# Sequence Variants of a Four-Helix Minibinder Against FlgN

The target is FlgN from Planctomycetota; the sequence shown may be one domain of it. FlgN proteins are chaperones in bacterial flagellar assembly.

Target sequence: MINGSEISVLVAKRHATLVELVDLGYEQIGAARSGRMNELMHILAKKQNPLAALAAISKQLSRAVGDDPDERDWPSIEMRNQSRELNTQCDRMLKELMDQEAECEQVLVHSRDQIQEQLARCDGAKRANQSYNQASQTSQTGGQLDLSSG

The binder is an 88-residue minibinder with four helices.

Starting design: DKQLILLLIIRSALKSKKGLSEEELKKMARKILDNTDLSDEDKEKVFNDFIEFVKLLSKQRKILFGDDDSREKIVEKAEKDIKAVLNE

Predicted starting complex, target first:
Amino acid sequence: MINGSEISVLVAKRHATLVELVDLGYEQIGAARSGRMNELMHILAKKQNPLAALAAISKQLSRAVGDDPDERDWPSIEMRNQSRELNTQCDRMLKELMDQEAECEQVLVHSRDQIQEQLARCDGAKRANQSYNQASQTSQTGGQLDLSSG
Amino acid sequence: DKQLILLLIIRSALKSKKGLSEEELKKMARKILDNTDLSDEDKEKVFNDFIEFVKLLSKQRKILFGDDDSREKIVEKAEKDIKAVLNE
Repeated sequence: MINGSEISVLVAKRHATLVELVDLGYEQIGAARSGRMNELMHILAKKQNPLAALAAISKQLSRAVGDDPDERDWPSIEMRNQSRELNTQCDRMLKELMDQEAECEQVLVHSRDQIQEQLARCDGAKRANQSYNQASQTSQTGGQLDLSSG
Repeated sequence: DKQLILLLIIRSALKSKKGLSEEELKKMARKILDNTDLSDEDKEKVFNDFIEFVKLLSKQRKILFGDDDSREKIVEKAEKDIKAVLNE
């Protein structure tokens, strides 16, 4: 059984990790809007360690499911209540992360002004764009990239 | 410009309504690159950057939204479990 002090530490770590990820997510959207793909790649790479930490902390907290919450040893009721408040903030930030990913995808799909400007300067990109249109003919609108279905 | 061509390849992958397999994504990227004026060296750089983007984004989405095949939604399951541990 994970005690209340251990739960409190894990919730605080999850919270701090989500703060970092949300901040990186806004940078990610900014890079996508500017078309700076090297920066976008760098930000995605920077997110990998916090994402792994989030998953690991979440699994550790899931181990407490099935424990009797009335028998869990909390140092104080104030610590339990603080953990509940931090977790409410975590829920909000997790929804924010999901919204950021949806926005980043929309920015990348609909970044017409930058593509058109660069196409006017590069004939190679024009031919690549024409090939892209042919390649996407069998697609149905869904808006989400699903690479695991391969 | 290598960054613009990378953006075009990523955009094509994102516009696909159903998930493309790794092999389908590679074929798509090669087809787009073959229609460019890039050197063979630059084509390989853009191709590798695209594959890295795919890996990074797929890993992130698995953690946040779960894996369709395994239904492993570590973060969503934990959200429910943490509420139970703290309140219920």

All structures, and all gains, losses and ties reported here, are computed estimates, not measurements. Whether any of these designs really binds is unknown.

In the starting model, three binder helices meet the target. Helix 1 lies against target residues M37, V109 and I115, with L7 and L14 among its nonpolar contacts. Helix 3 covers M41, L44 and L51 through F53, L56 and I63, while its R61 forms a salt bridge with E105. Helix 4 runs towards W74, S83, R84 and N87, which L86 contacts near the binder's C-terminus. One feature looks unfavorable: binder E79 sits close to target D91, which has the same charge.

Each variant below is built on the best design so far and compared with it.

## 1. K17V + D49A + E72D

K17, in a loop, contacts target T141. D49, on helix 3, makes only light contact with M41, and E72, on helix 4, has no steady partner. The thing to know about K17V + D49A + E72D is that it is predicted to weaken the interaction with the target, so the starting design stays in place. V17 loses T141, A49 still grazes M41, and D72 remains without a contact. Elsewhere, binder N87 gains a hydrogen bond to D70, while L86 loses its backbone hydrogen bond to R80. These modest shifts do not single out a cause.

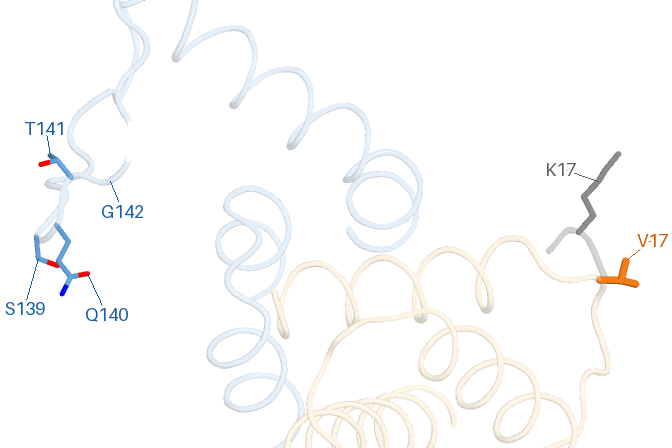
Close-up of K17V near target residues S139, Q140, T141 and G142, with the old side chain gray, the new one orange and the target's residues blue. The close-ups each come from a single predicted structure, whose polar contacts are dashed; the description keeps to bonds found in a majority of the models.

## 2. K59L + L64Y + V85F

K59 and L64 are on helix 3, where K59 touches Q48 lightly and L64 contacts L51. V85, on helix 4, rests against I7 and A64. Scoring of K59L + L64Y + V85F against the target places it below the best design so far, a predicted loss, and none of the edits is kept. L59 now contacts L51, and Y64 reaches L51, L94, L97 and M98. F85 keeps I7 but loses A64. Phenylalanine may be too bulky for the site V85 occupied, though the three edits are not separated.

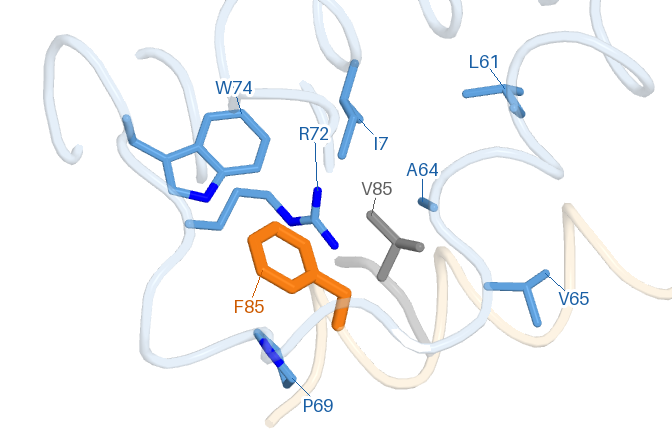
Close-up of V85F near target residues I7, L61, A64, V65, P69, R72 and W74.

## 3. L8V + K17F + E88Y

L8, on helix 1, contacts N129; K17 contacts T141; and E88, the last binder residue, lies loosely near P69. Predicted binding of the binder after L8V + K17F + E88Y is on par with that of the best design so far, which is retained. V8 only grazes N129, and F17 has no steady contact. Y88 settles on R84 and hydrogen-bonds to target N87. The new tyrosine contacts may offset the losses at the other two positions.

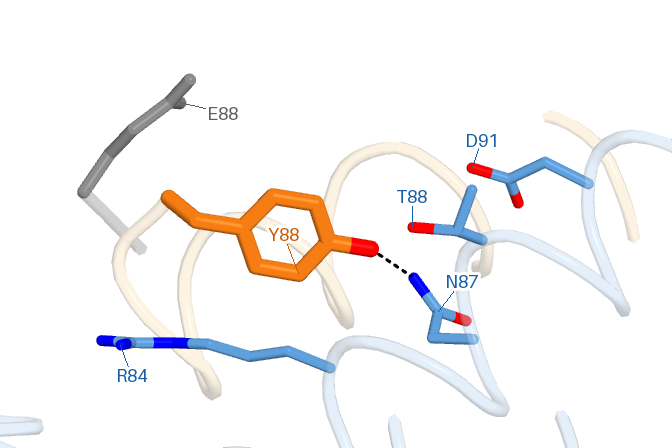
Close-up of E88Y, with the old binder laid onto the new pose, near target residues R84, N87, T88 and D91.

## 4. S58W + K59R + L86R

On helix 3, S58 has no steady contact and K59 only grazes Q48. On helix 4, L86 contacts W74, S83, R84 and N87, and its backbone hydrogen-bonds to R80 and R84. Variant S58W + K59R + L86R, set against the best design so far as reference, is predicted to be worse and is not adopted. W58 finds no steady partner, R59 stays near Q48, and R86 keeps only a slight contact with R84. The modelled pose also shifts. A likely contributor is the positive charge placed beside target R80 and R84, where a nonpolar side chain had been.

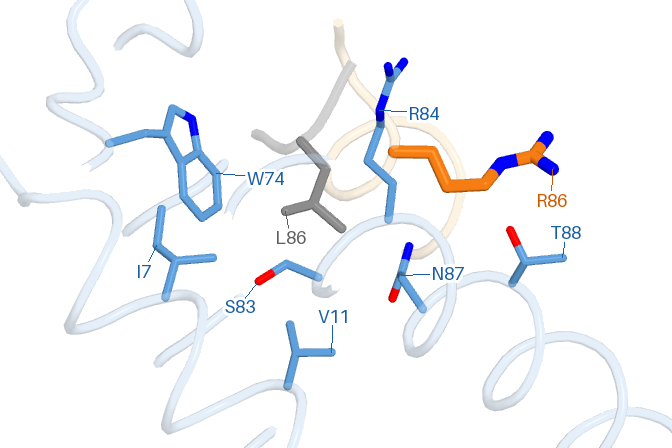
Close-up of L86R near target residues I7, V11, W74, S83, R84, N87 and T88.

## 5. K17Q + I63V + I74A

K17 contacts T141. I63, on helix 3, sits against L51 and A55, and I74, on helix 4, against A55 and K59. For the K17Q + I63V + I74A variant, predicted binding to the target probably persists unchanged, and the best design so far stays as it was. Q17 brushes T138, V63 keeps both of its predecessor's contacts, and A74 has none. R61 gains a salt bridge with E101. Valine is still nonpolar, which probably explains why position 63 keeps its contacts.

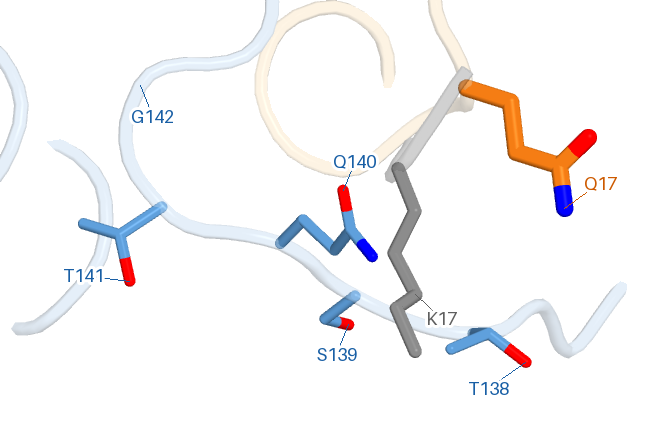
Close-up of K17Q near target residues T138, S139, Q140, T141 and G142.

## 6. Q3E + L56F

Q3, on helix 1, hydrogen-bonds through its side chain to the backbone of M37. L56, on helix 3, contacts L44, A45 and Q48. The thing to know about Q3E + L56F is that it is predicted to strengthen the interaction with the target. Both edits are carried forward. E3 hydrogen-bonds to the backbone of M37 and N38 and rests against both residues, while F56 contacts L44, K47 and L51. The larger aromatic ring probably suits this largely nonpolar patch, but the gain cannot be divided between the two edits.

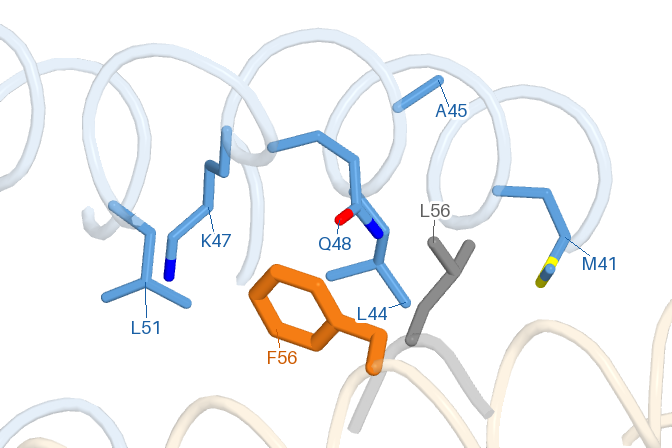
Close-up of L56F near target residues M41, L44, A45, K47, Q48 and L51.

## 7. D49H + E79I + A84F

D49 contacts M41. On helix 4, E79 lies beside the like-charged D91, and A84 is only lightly in touch with P69. Scoring of D49H + E79I + A84F against the target places it below the best design so far, again a prediction, and the edits are dropped. H49 merely grazes M41. I79 contacts D91 and L94, F84 contacts V65 and P69, and E3 gains a hydrogen bond to N38. L6 loses M37. Removing the like charge should help in principle, so the contacts do not explain the result.

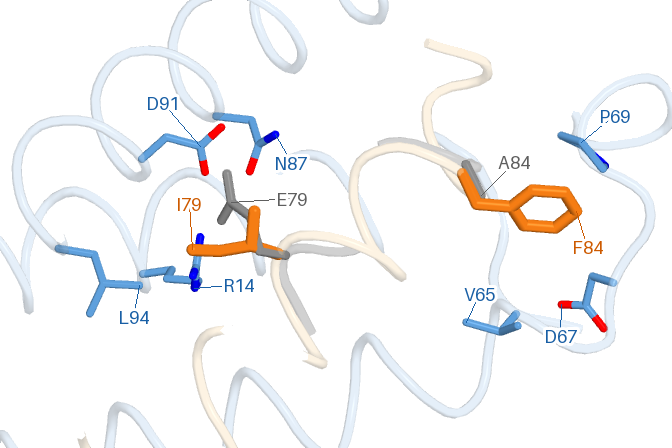
Close-up of E79I and A84F near target residues R14, V65, D67, P69, N87, D91 and L94.

## 8. L4A + K15Y

Both residues are on helix 1: L4 contacts Q118 and K15 contacts V109. Predicted binding of the binder after L4A + K15Y is worse than that of the best design so far, which remains unchanged. A4 has no steady contact, and Y15 leaves V109 for light contact with Y132 and S136. L8 gains Y132, and R11 gains a side-chain hydrogen bond to the backbone of L108. These gains evidently do not compensate in the model, but the contacts do not show which edit matters more.

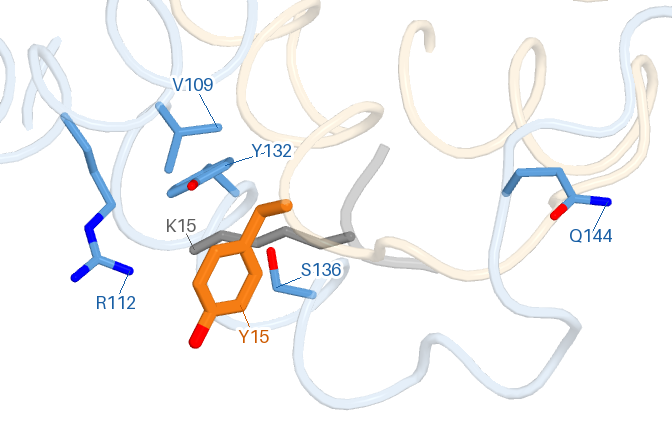
Close-up of K15Y near target residues V109, R112, Y132, S136 and Q144.

## 9. V75S + D81Y

Both residues are on helix 4. V75 sits against L54 and L94, and D81 hydrogen-bonds to S62 while also touching V65. Variant V75S + D81Y, with the best design so far as reference, is predicted to be equivalent and is not carried forward. Neither S75 nor Y81 keeps a steady contact, and A78, E79 and I82 each lose one as well. I63 gains L54. The lost contacts probably contributed little to predicted binding.

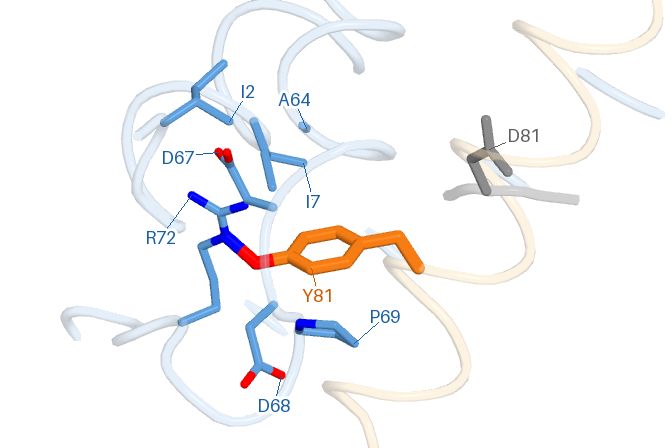
Close-up of D81Y, with the old binder laid onto the new pose, near target residues I2, I7, A64, D67, D68, P69 and R72.

## 10. E3N + I63M

E3 hydrogen-bonds to the backbone of M37 and N38, and I63 contacts L51 and A55. For the E3N + I63M variant, predicted binding to the target probably deteriorates, so E3 and I63 are retained. N3 still touches M37 but loses both hydrogen bonds and N38. M63 contacts L51 and A52. Asparagine's shorter side chain may be unable to maintain the glutamate's interactions, although the methionine edit could also contribute.

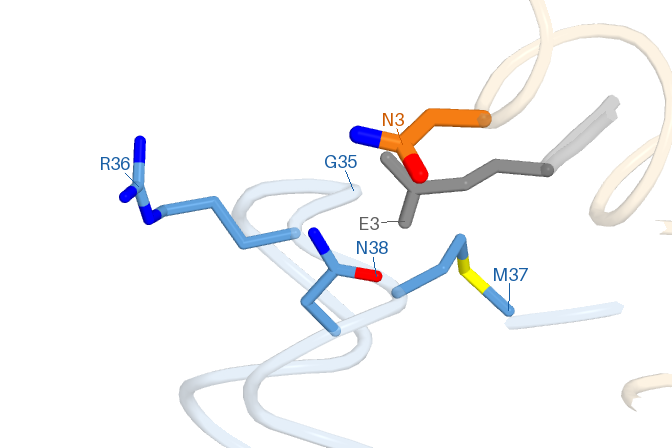
Close-up of E3N near target residues G35, R36, M37 and N38.

## 11. D81S + L86T

D81 hydrogen-bonds to S62 and touches V65. L86 contacts W74, S83, R84 and N87, with a backbone hydrogen bond to R84. The thing to know about D81S + L86T is that it is predicted to leave the strength of the interaction about the same; the best design so far stands. S81 and T86 make only light contacts. R61 loses its salt bridge with E105, while R71 gains one with D99 and also contacts M98. The new charge pairing at R71 may balance the losses.

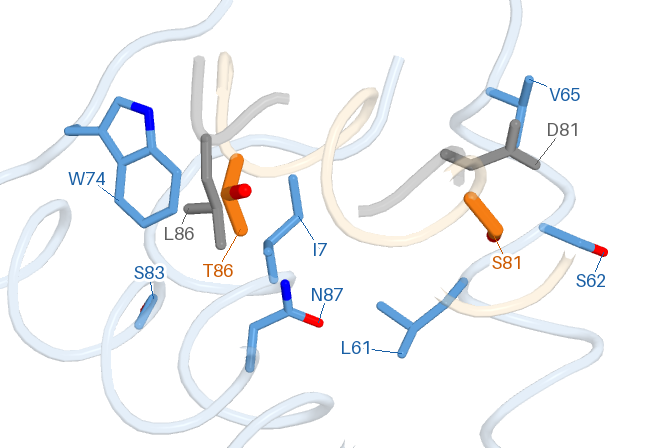
Close-up of L86T and D81S near target residues I7, L61, S62, V65, W74, S83 and N87.

## 12. L6A + R11D

On helix 1, L6 contacts M37 and M41, and R11 lies along V109, R112 and I115. Scoring of L6A + R11D against the target places it far below the best design so far, a large predicted loss, and both edits are rejected. The model no longer places the binder with any confidence, so no new contacts can be read. Losing a large nonpolar side chain and reversing a charge may both contribute, but the variant does not separate them.

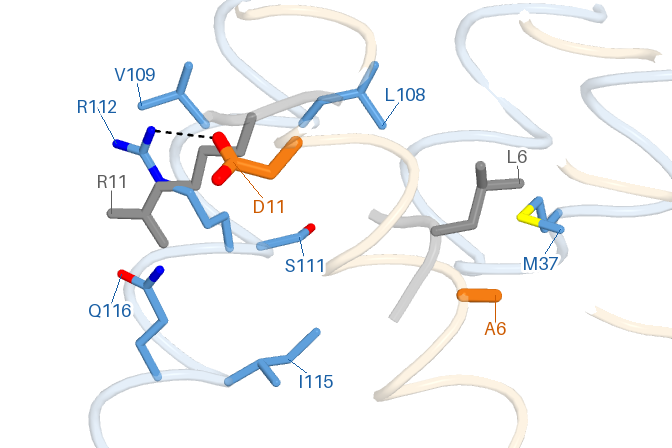
Close-up of R11D and L6A near target residues M37, L108, V109, S111, R112, I115 and Q116.

## 13. I74A + I82A + L86W

All three residues are on helix 4. I74 contacts A55 and K59; I82 contacts R14, L61 and N87; and L86 contacts W74, S83, R84 and N87. Predicted binding of the binder after I74A + I82A + L86W is better than that of the best design so far, and all three edits are carried forward. A74 and A82 make only light contacts. W86 reaches I7, V11, W74, R80, S83, R84 and N87, with hydrogen bonds to S83 and, through its backbone, to R80. The large aromatic side chain probably helps by covering more of this mixed surface, though the gain belongs to the set.

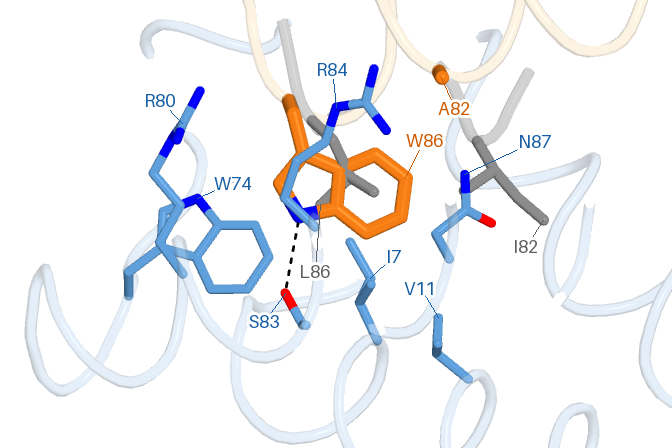
Close-up of L86W and I82A near target residues I7, V11, W74, R80, S83, R84 and N87.

## 14. S12R + L64V

S12, on helix 1, has no steady contact, while L64, on helix 3, sits against L97 and M98. Variant S12R + L64V, with the best design so far as reference, is predicted to be worse, and L64 is kept. R12 finds no partner, and V64 touches the same two residues as before. L57 loses E101 and K59 loses L51. Valine's smaller size may fill this site less well, but the contacts offer only weak support for that.

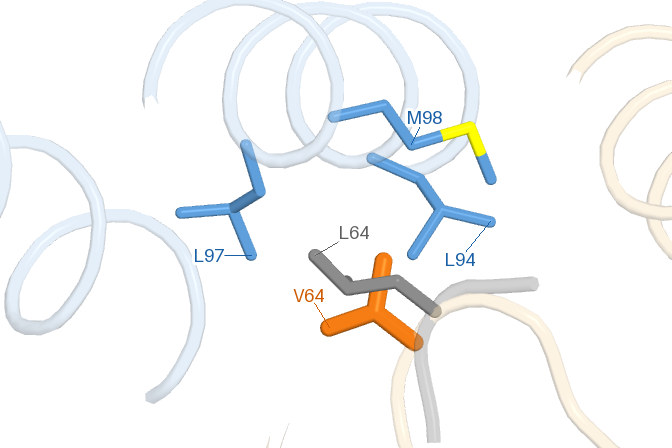
Close-up of L64V near target residues L94, L97 and M98.

## 15. V85Q + W86D

V85 contacts I7, A64 and V65, and its backbone hydrogen-bonds to R72. W86 has the broad set of contacts described for its introduction. For the V85Q + W86D variant, predicted binding to the target probably deteriorates, and both original residues stay. Neither Q85 nor D86 holds a steady contact, the pose shifts, and R71 loses its salt bridge with D99. Replacing two adjacent nonpolar side chains with polar ones probably removes much of what anchors this end of helix 4.

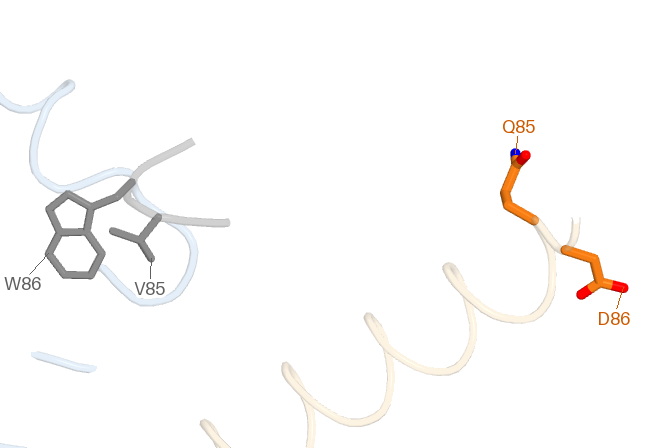
Close-up of W86D and V85Q, with the old binder laid onto the new pose; no target residue is close enough to be drawn.

## 16. L4H + W86Y

L4 contacts I115 and L119, and W86 spans I7, V11, W74, R80, S83, R84 and N87. The thing to know about L4H + W86Y is that it is predicted to leave the strength of the interaction about the same, so the best design so far is unchanged. H4 has no steady contact. Y86 loses I7 and V11 but keeps the other five residues and the hydrogen bonds to R80 and S83, although the pose shifts. Tyrosine is also a large aromatic, which probably explains how it preserves most of the site.

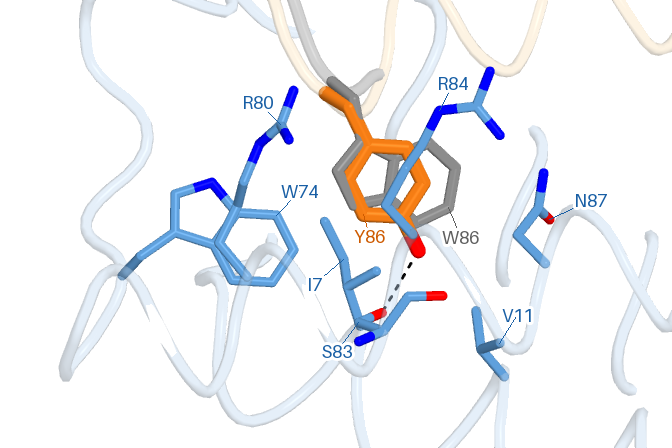
Close-up of W86Y near target residues I7, V11, W74, R80, S83, R84 and N87.

## 17. L14R + W86D

L14, on helix 1, contacts E105, L108 and V109, while W86 holds its broad site on helix 4. Scoring of L14R + W86D against the target places it below the best design so far, a predicted loss, and neither edit is adopted. R14 forms a salt bridge with E105, and D86 forms salt bridges with R80 and R84. The pose shifts, and L6 loses M41. The new charge pairs probably do not repay the nonpolar contact given up at both positions.

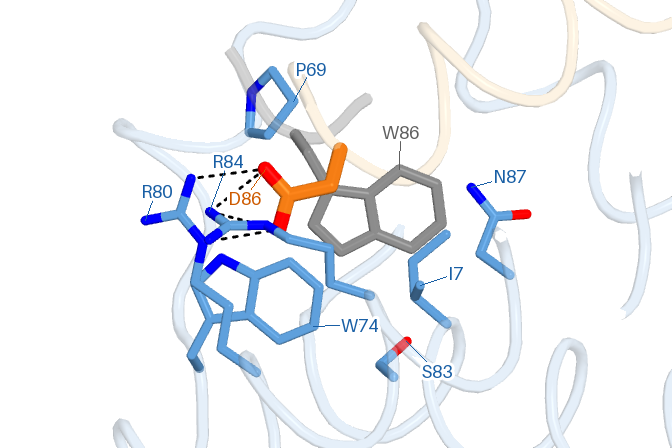
Close-up of W86D near target residues I7, P69, W74, R80, S83, R84 and N87.

## Final design

The best design overall is the I74A + I82A + L86W variant, which also carries Q3E + L56F. It is predicted to be far better than the starting design.

Final design: DKELILLLIIRSALKSKKGLSEEELKKMARKILDNTDLSDEDKEKVFNDFIEFVKFLSKQRKILFGDDDSREKAVEKAEKDAKAVWNE

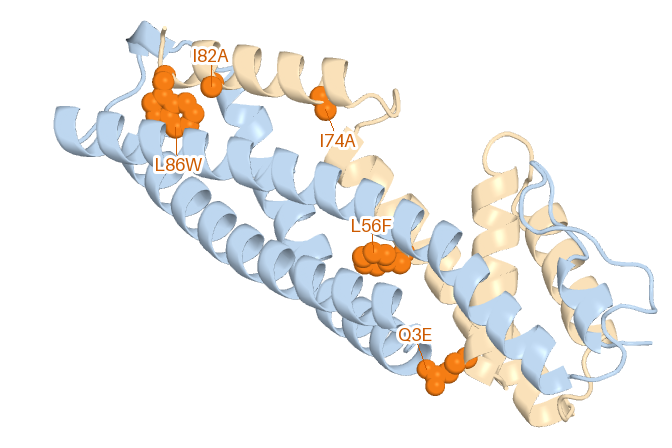
The whole final complex, with the target pale blue, the binder pale orange and the side chains that differ from the start shown as orange spheres.

## What this target wants from a binder

The predictions favor a large aromatic residue at binder position 86, facing target W74, R80, S83, R84 and N87. Tryptophan arrives in an improved set, and tyrosine holds level. Arginine and aspartate appear only in weaker variants, even where aspartate gains salt bridges. Threonine ties with the earlier leucine, so the site tolerates some loss of contact.

On helix 1, they favor glutamate at position 3, near the backbone of M37 and N38, and nonpolar residues at 6 and 14. Keeping R11 is prudent, since L6A + R11D is the heaviest predicted loss, but its share is unknown. On helix 3, phenylalanine at 56 suits the patch formed by L44, K47 and L51. Leucine remains the safer choice at 64, and isoleucine or valine at 63. Valine at 85 is also worth keeping, because both replacements occur in weaker variants.

Positions 17, 74 and 81 seem more forgiving: each accepts changes in at least one variant that holds level or improves. The main things to avoid are charge in place of nonpolar contact, and the assumption that a new contact or salt bridge guarantees a gain. Most edits were tested together, so these lessons are leads for single-edit tests, not settled rules.